The site on this Bacillota anti-sigma factor antagonist poses a mixed chemical problem. Its largely helical surface sets methionine, leucine and phenylalanine beside a run of acidic side chains and an arginine, so a binder has to cover nonpolar groups while leaving the neighbouring charges paired or solvated. The binder is an antibody Fv, numbered sequentially along each chain. All structures and effects on binding are a prediction model's estimates, presumably reasonable but not measured.

Target sequence: MNIIKVNEGCKLLLELEGRLDTMTAPQLEKELEDSLKNVAELVLDMGKLDYISSAGLRVLLGAQKQMNRQGSMELHHVCEEVQDVFDMTGFSDILTIV

Starting design, the first incumbent: VH: QVQLQESGPGLVKPSETLSLTCTVSGFSVSRHVLHWVRQAPGKGLEWLGVIARSRKTKYNTPFTSRLTISVDTSKNQFSLKLSSVTAADTAVYYCARLGPEPGDHWGQGTLVTVSS VL: EIVLTQSPDFQSVTPKEKVTITCRASQSEVLFLHWYQQKPDQSPKLLIKHFSELLSGIPSRFSGSGSGTDFTLTINSLEAEDAATYYCQQRDVTPITFGQGTKLEIK

Here is the predicted structure of the unmutated complex.
Amino acid sequence: MNIIKVNEGCKLLLELEGRLDTMTAPQLEKELEDSLKNVAELVLDMGKLDYISSAGLRVLLGAQKQMNRQGSMELHHVCEEVQDVFDMTGFSDILTIV
Amino acid sequence: QVQLQESGPGLVKPSETLSLTCTVSGFSVSRHVLHWVRQAPGKGLEWLGVIARSRKTKYNTPFTSRLTISVDTSKNQFSLKLSSVTAADTAVYYCARLGPEPGDHWGQGTLVTVSS
Amino acid sequence: EIVLTQSPDFQSVTPKEKVTITCRASQSEVLFLHWYQQKPDQSPKLLIKHFSELLSGIPSRFSGSGSGTDFTLTINSLEAEDAATYYCQQRDVTPITFGQGTKLEIK
């Protein structure tokens, strides 16, 4: 999985490319651990993400819980396949998908 | 507001196809993920499957060869067909919208008996 | 597939007593664990979502807790109308699964 990071003050954009699964979820988790300090606005650009597993969903939930305490998180450009996973599992109830 | 209602035959003969329709109001079937759940008399809840907005389906493992879930957008309905039924398929069948919104919306359920 | 095992299967309870129902998942880190109440001849009713979030209109005597593999539904002061069957459900992965149910009866 490829992650492109863009910082603008207290805004953080992460562009995610490839698959967010059991093999790649730790990579995103570590990036969030390293980068979320003092972030008020987190944007995840999902435009090049074509797959997500339960391991990936757990990383997103952790990020959402943290951002609930310090600001906001938004998911942008979610493809239909990934949106179906969010809908089937109920993650759409807690995520802000724009 | 949001309502779901199951309809179909209450009695189905063994080896035939069980066919049910869920008629919905207050929302469009094309914009939501929709589920079928059943409950045999005196038993627990069993998830049968789901149809996504994309029309992609996922079925519970025991039903993958016998179950079809489909949508009729023009009638605002979705349906279930279960082929080759036996007495073990006797149950109350529920249609439901289990997400993405807070809370659930369930039909009232319809009993289908499989008997000669 | 995540198997949910509830305990107990059946409990006869006295009004105003505390009731605890457990749900154990066969895999760790289940996050979307829900609790349903079902009365005879009725559809299941969602009580608690995300293992601890009480739905609007549900009495505050109901609560949920847990994490990982072990989850608990608690009724702090049982009322007669709480006689029902209770199910846990997970939505972390498909197939969506339910626990086998716990039937509460009033003694």

Trial 1 combines heavy-chain S54T with light-chain E29V+L31D. The serine rests against target E80 and hydrogen-bonds to D84, the glutamate makes a backbone hydrogen bond to target R58, and the leucine lies on target R58 and L61. So edited, the binder is predicted to bind less strongly. The new aspartate keeps target L61 and pairs with K65, but both hydrogen bonds disappear, probably outweighing the added salt bridge.

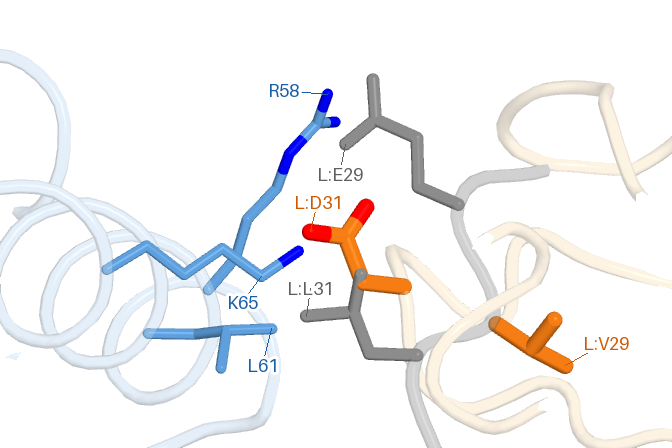
Light-chain E29V+L31D near target R58, L61 and K65, with old side chains gray, new ones orange and target residues blue. Throughout, dashed lines are the polar contacts of just the one model drawn; the text counts only contacts that most of the models share.

Trial 2 makes heavy-chain V50D+K56R, where the valine contacts target M88 and the lysine forms a salt bridge with target E81. The pair disfavors predicted binding. The model cannot place the variant reliably, so its contacts are unknown, although a carboxylate against methionine would plausibly be costly to desolvate.

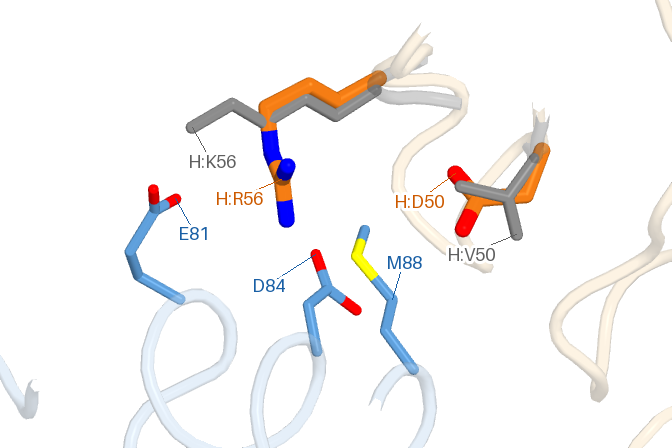
Heavy-chain V50D+K56R, laid onto the earlier design's pose, with target E81, D84 and M88.

Trial 3 joins heavy-chain R31G to light-chain R91K. The heavy-chain arginine has no stable contact, while the light-chain one sits against target T89. Given these substitutions, the model expects improved binding, and the variant becomes the incumbent. The lysine retains target T89 and adds G90, including a hydrogen bond between backbones, although some contacts lapse elsewhere. A closer approach to that glycine may explain the gain, but neither substitution is tested alone.

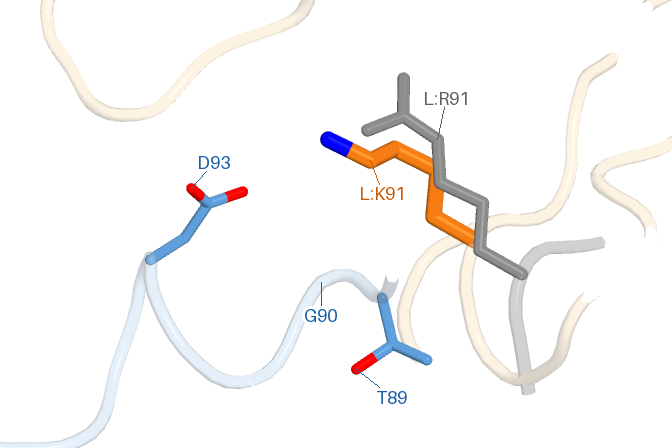
Light-chain R91K with target T89, G90 and D93.

Trial 4 pairs heavy-chain T57S with light-chain D92S. In the incumbent, the threonine only grazes target M88, and the aspartate target T89 and F91. With both changes, the binder is expected to bind less strongly. The serines keep only a faint contact with target T89, and the salt bridge from heavy-chain K56 to target E81 breaks amid other gains and losses, suggesting an indirect effect.

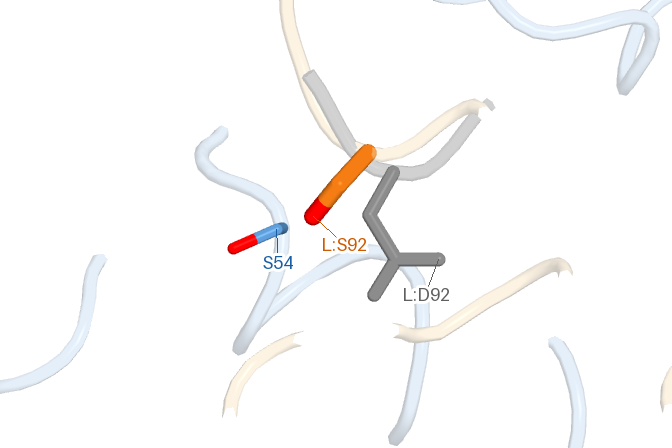
Light-chain D92S near target S54, with the old binder laid onto the new pose.

Trial 5 introduces heavy-chain T57F and light-chain K91S, replacing the threonine beside target M88 and the lysine on target T89 and G90. The combination disfavors binding in the model. The phenylalanine finds no lasting partner, and the serine merely brushes target M88 and T89, without the backbone hydrogen bond. A longer side chain may be needed to seat this loop.

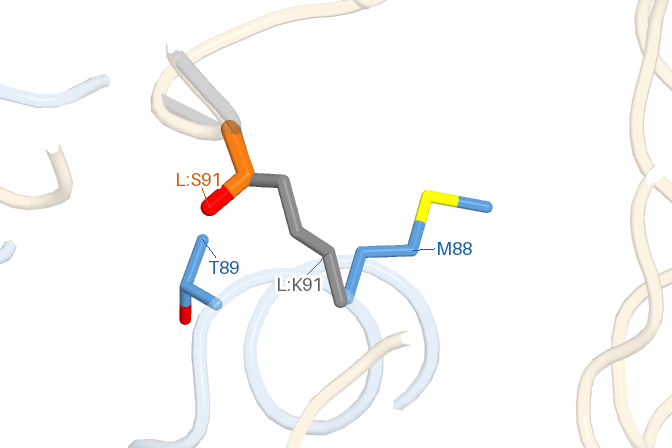
Light-chain K91S near target M88 and T89, with the old binder laid onto the new pose.

Trial 6 combines heavy-chain V33L+R53L with light-chain F32L. The valine rests on target D87, the arginine forms a salt bridge with that same residue, and the phenylalanine covers target G90, F91 and I94. Given this set, the expected binding is diminished. Light-chain L32 preserves those contacts and heavy-chain L33 adds target M88, but the salt bridge is gone, which is one possible cause.

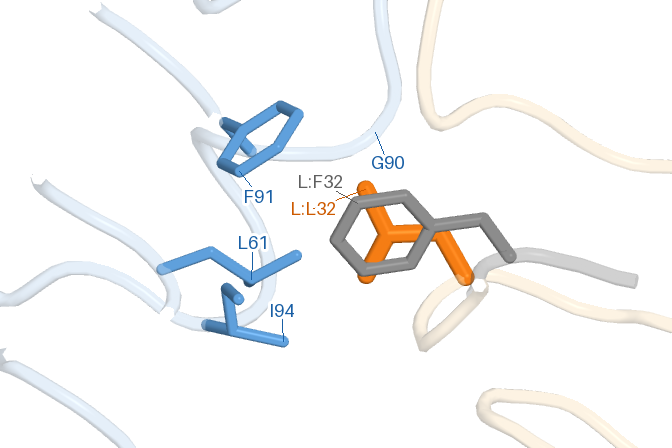
Light-chain F32L with target L61, G90, F91 and I94.

Trial 7 makes heavy-chain P100T and light-chain E29V. The proline lies against target D93, and the glutamate now only skims target R58. Edited this way, the binder is predicted to hold the target less strongly. The threonine makes marginal contacts and the valine none that persist, while light-chain K91 loses target G90 and heavy-chain K56 loses target E81. The proline's rigidity may help organize the interface.

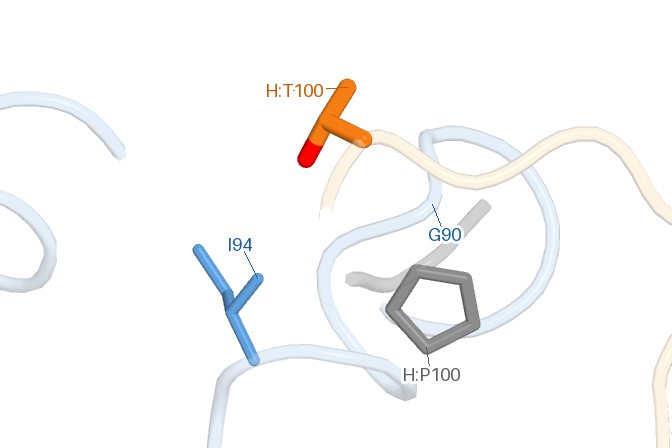
Heavy-chain P100T near target G90 and I94, with the old binder laid onto the new pose.

Trial 8 joins heavy-chain A52L to light-chain E29D+T94L. The alanine just reaches target D84 and M88, the glutamate skims target R58, and the threonine contacts target M88. These substitutions have a roughly neutral influence on predicted binding, and the incumbent stays. In a shifted pose, both leucines meet target M88 and the aspartate makes a backbone hydrogen bond to R58. Heavy-chain V50, K56 and K58 lose contacts, so gains and losses appear to cancel.

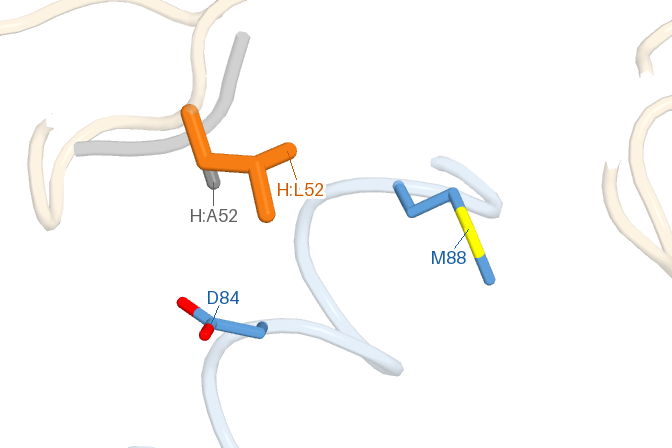
Heavy-chain A52L with target D84 and M88.

Trial 9 tests heavy-chain V33L alone, at the valine resting on target D87. Given this substitution, the model expects greatly diminished binding. The leucine reaches both target D87 and M88, but light-chain F32 loses target G90 and I94, and light-chain K91 loses target T89. Despite new contacts at target R58, the extra bulk seems to unseat the central part of the interface.

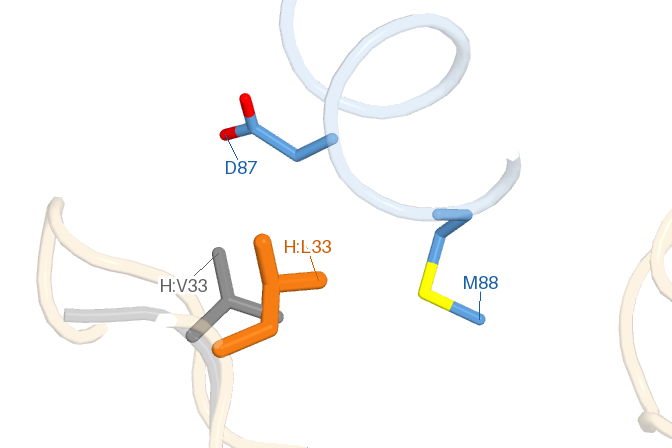
Heavy-chain V33L with target D87 and M88.

Trial 10 replaces the same valine on target D87 through heavy-chain V33R. With this change, the binder is predicted to bind far less strongly. No dependable pose emerges. Although arginine could in principle pair with aspartate, both results at this position suggest that space matters more than charge.

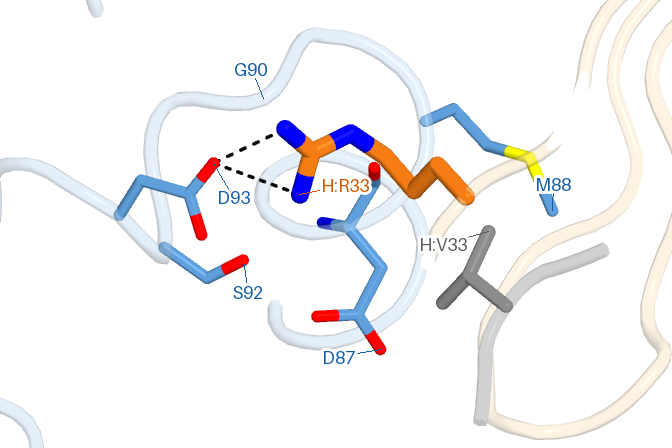
Heavy-chain V33R with target D87, M88, G90, S92 and D93.

Trial 11 isolates light-chain F32L, at the ring covering target G90, F91 and I94. The substitution favors predicted binding and is carried forward. Leucine touches the same residues, and heavy-chain K56 loses its salt bridge, so the contacts do not explain the gain. A smaller, more flexible nonpolar group may simply fit better, a benefit apparently masked by the heavy-chain changes in trial 6.

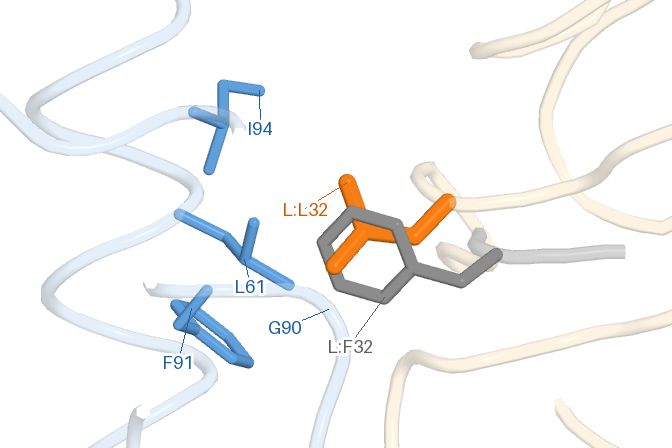
Light-chain F32L beside target L61, G90, F91 and I94.

Trial 12 combines heavy-chain V33L with light-chain V30L+V93I. The heavy-chain valine contacts target D87, light-chain V30 has no regular partner, and light-chain V93 grazes target S54 and T89. Given these changes, computed binding is sharply diminished. Neither new light-chain residue engages the target, while heavy-chain L33 again adds target M88 and light-chain K91 loses its hold on target T89 and G90. The resemblance to trial 9 suggests the same crowding.

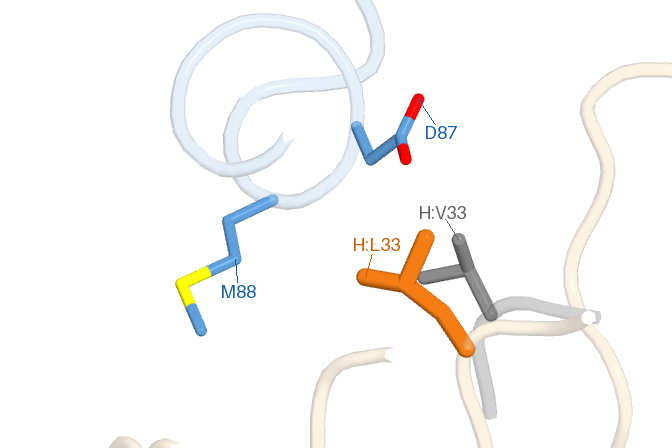
Heavy-chain V33L beside target D87 and M88.

Trial 13 makes heavy-chain S54G+L98Q and light-chain E29D. The serine contacts target E80 and hydrogen-bonds to D84, the leucine brushes target D93, and the glutamate has no stable contact. So changed, the binder is expected to bind much less strongly. The glutamine hydrogen-bonds to the backbone of target D87 and T89, the aspartate makes a backbone hydrogen bond to target R58, and heavy-chain R55 gains salt bridges. However, the glycine contacts nothing steadily and light-chain K91 leaves target T89. Those losses, or the burial of a polar amide, may outweigh the new bonds.

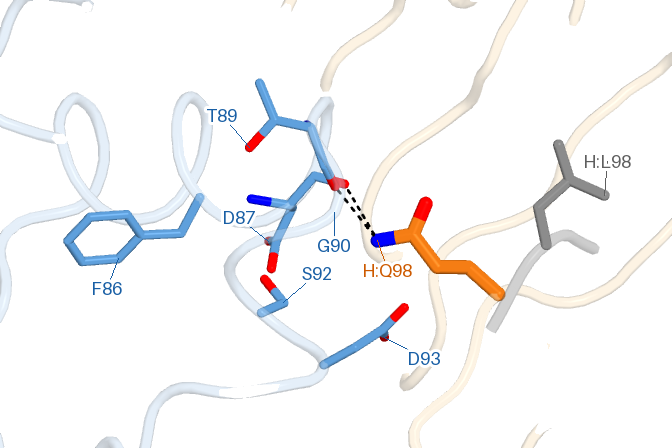
Heavy-chain L98Q with target D87, T89, D93 and their neighbours.

Trial 14 joins heavy-chain E101K to light-chain D92G+P95T. The glutamate lightly touches target D93, the aspartate skims target L57, T89 and F91, and the proline has no persistent contact. Together the substitutions favor predicted binding, and the variant becomes the incumbent. The lysine settles against target D93, and the glycine and threonine both graze target M88. Heavy-chain W47 also meets that methionine, heavy-chain K56 regains target E81, and light-chain S28 hydrogen-bonds to target R58, though a few other contacts lapse. Less negative charge facing an acidic site plausibly helps, as may a reshaped light-chain loop, but the contributions cannot be separated.

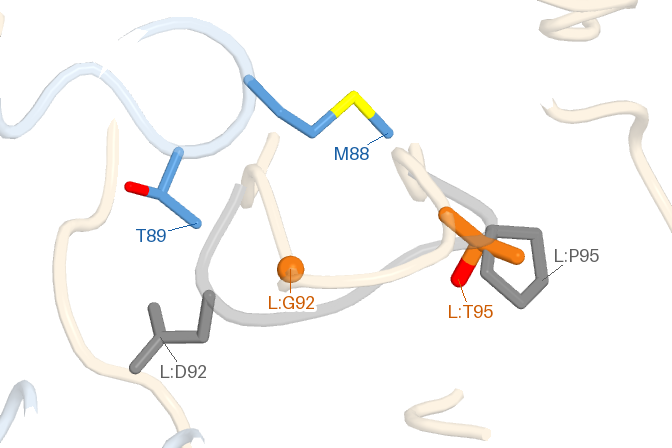
Light-chain D92G+P95T near target M88 and T89, with the old binder laid onto the new pose.

Trial 15 makes light-chain L31D+K91R+V93I. The leucine spans target S54, L57, R58 and F91, the lysine contacts target T89, and the valine lies on target S54 and V85. Given this combination, the model expects greatly diminished binding. The arginine keeps target T89 and the isoleucine adds target S53 and L57, but the aspartate scarcely reaches target R58, and light-chain S28 loses its hydrogen bond. Trading nonpolar cover for a carboxylate is a likely cost, consistent with trial 1, though never isolated.

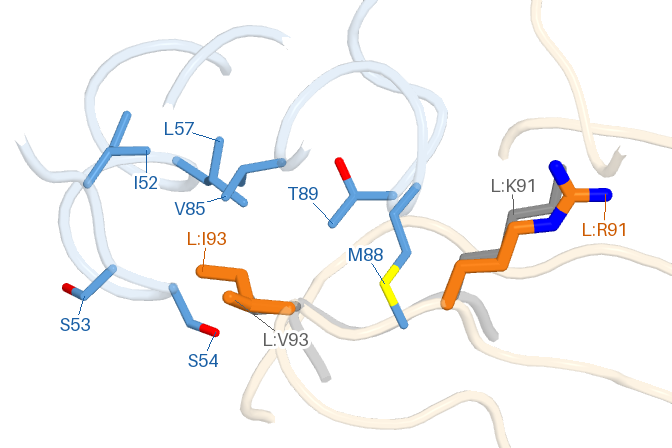
Light-chain K91R+V93I with target S53, S54, L57, V85, T89 and nearby residues.

The best design is the trial 14 variant, which carries heavy-chain R31G+E101K and light-chain F32L+R91K+D92G+P95T. It is predicted to bind far better than the starting design, and its interface is modelled with confidence.

Final design: VH: QVQLQESGPGLVKPSETLSLTCTVSGFSVSGHVLHWVRQAPGKGLEWLGVIARSRKTKYNTPFTSRLTISVDTSKNQFSLKLSSVTAADTAVYYCARLGPKPGDHWGQGTLVTVSS VL: EIVLTQSPDFQSVTPKEKVTITCRASQSEVLLLHWYQQKPDQSPKLLIKHFSELLSGIPSRFSGSGSGTDFTLTINSLEAEDAATYYCQQKGVTTITFGQGTKLEIK

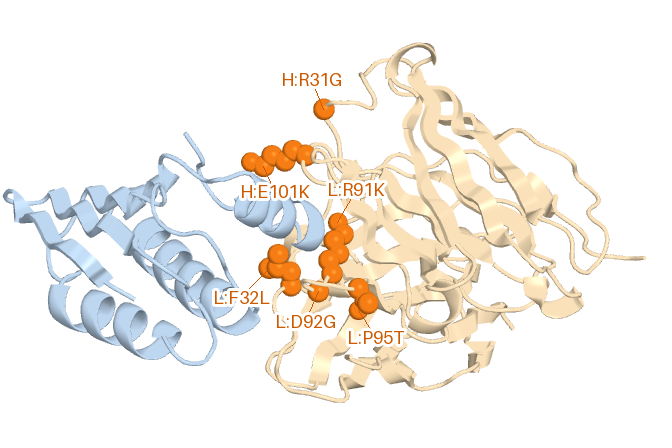
The final complex, with the target pale blue, the binder pale orange and side chains that differ from the start as orange spheres.

The predictions favor a binder that meets the target's acidic stretch with basic and hydrogen-bonding side chains: heavy-chain R53 at target D87, heavy-chain K56 at target E81, heavy-chain S54 at target D84 and heavy-chain K101 at target D93. They favor nonpolar cover from heavy-chain W47 and V50 over target M88, from light-chain L31 and L32 around target L57 and F91, and from light-chain V93 at target V85. Light-chain K91 rests on target T89, while light-chain S28 and E29 hold target R58 through backbone hydrogen bonds.

The firmest preferences, from single substitutions, are valine over leucine or arginine at heavy-chain position 33 and leucine over phenylalanine at light-chain position 32. Combined substitutions argue more tentatively against aspartate at heavy-chain position 50 or light-chain position 31, against shortening light-chain K91, and against replacing heavy-chain S54. Above all, the predictions favor preserving the fit along target D87 to F91 over adding contacts that disturb it.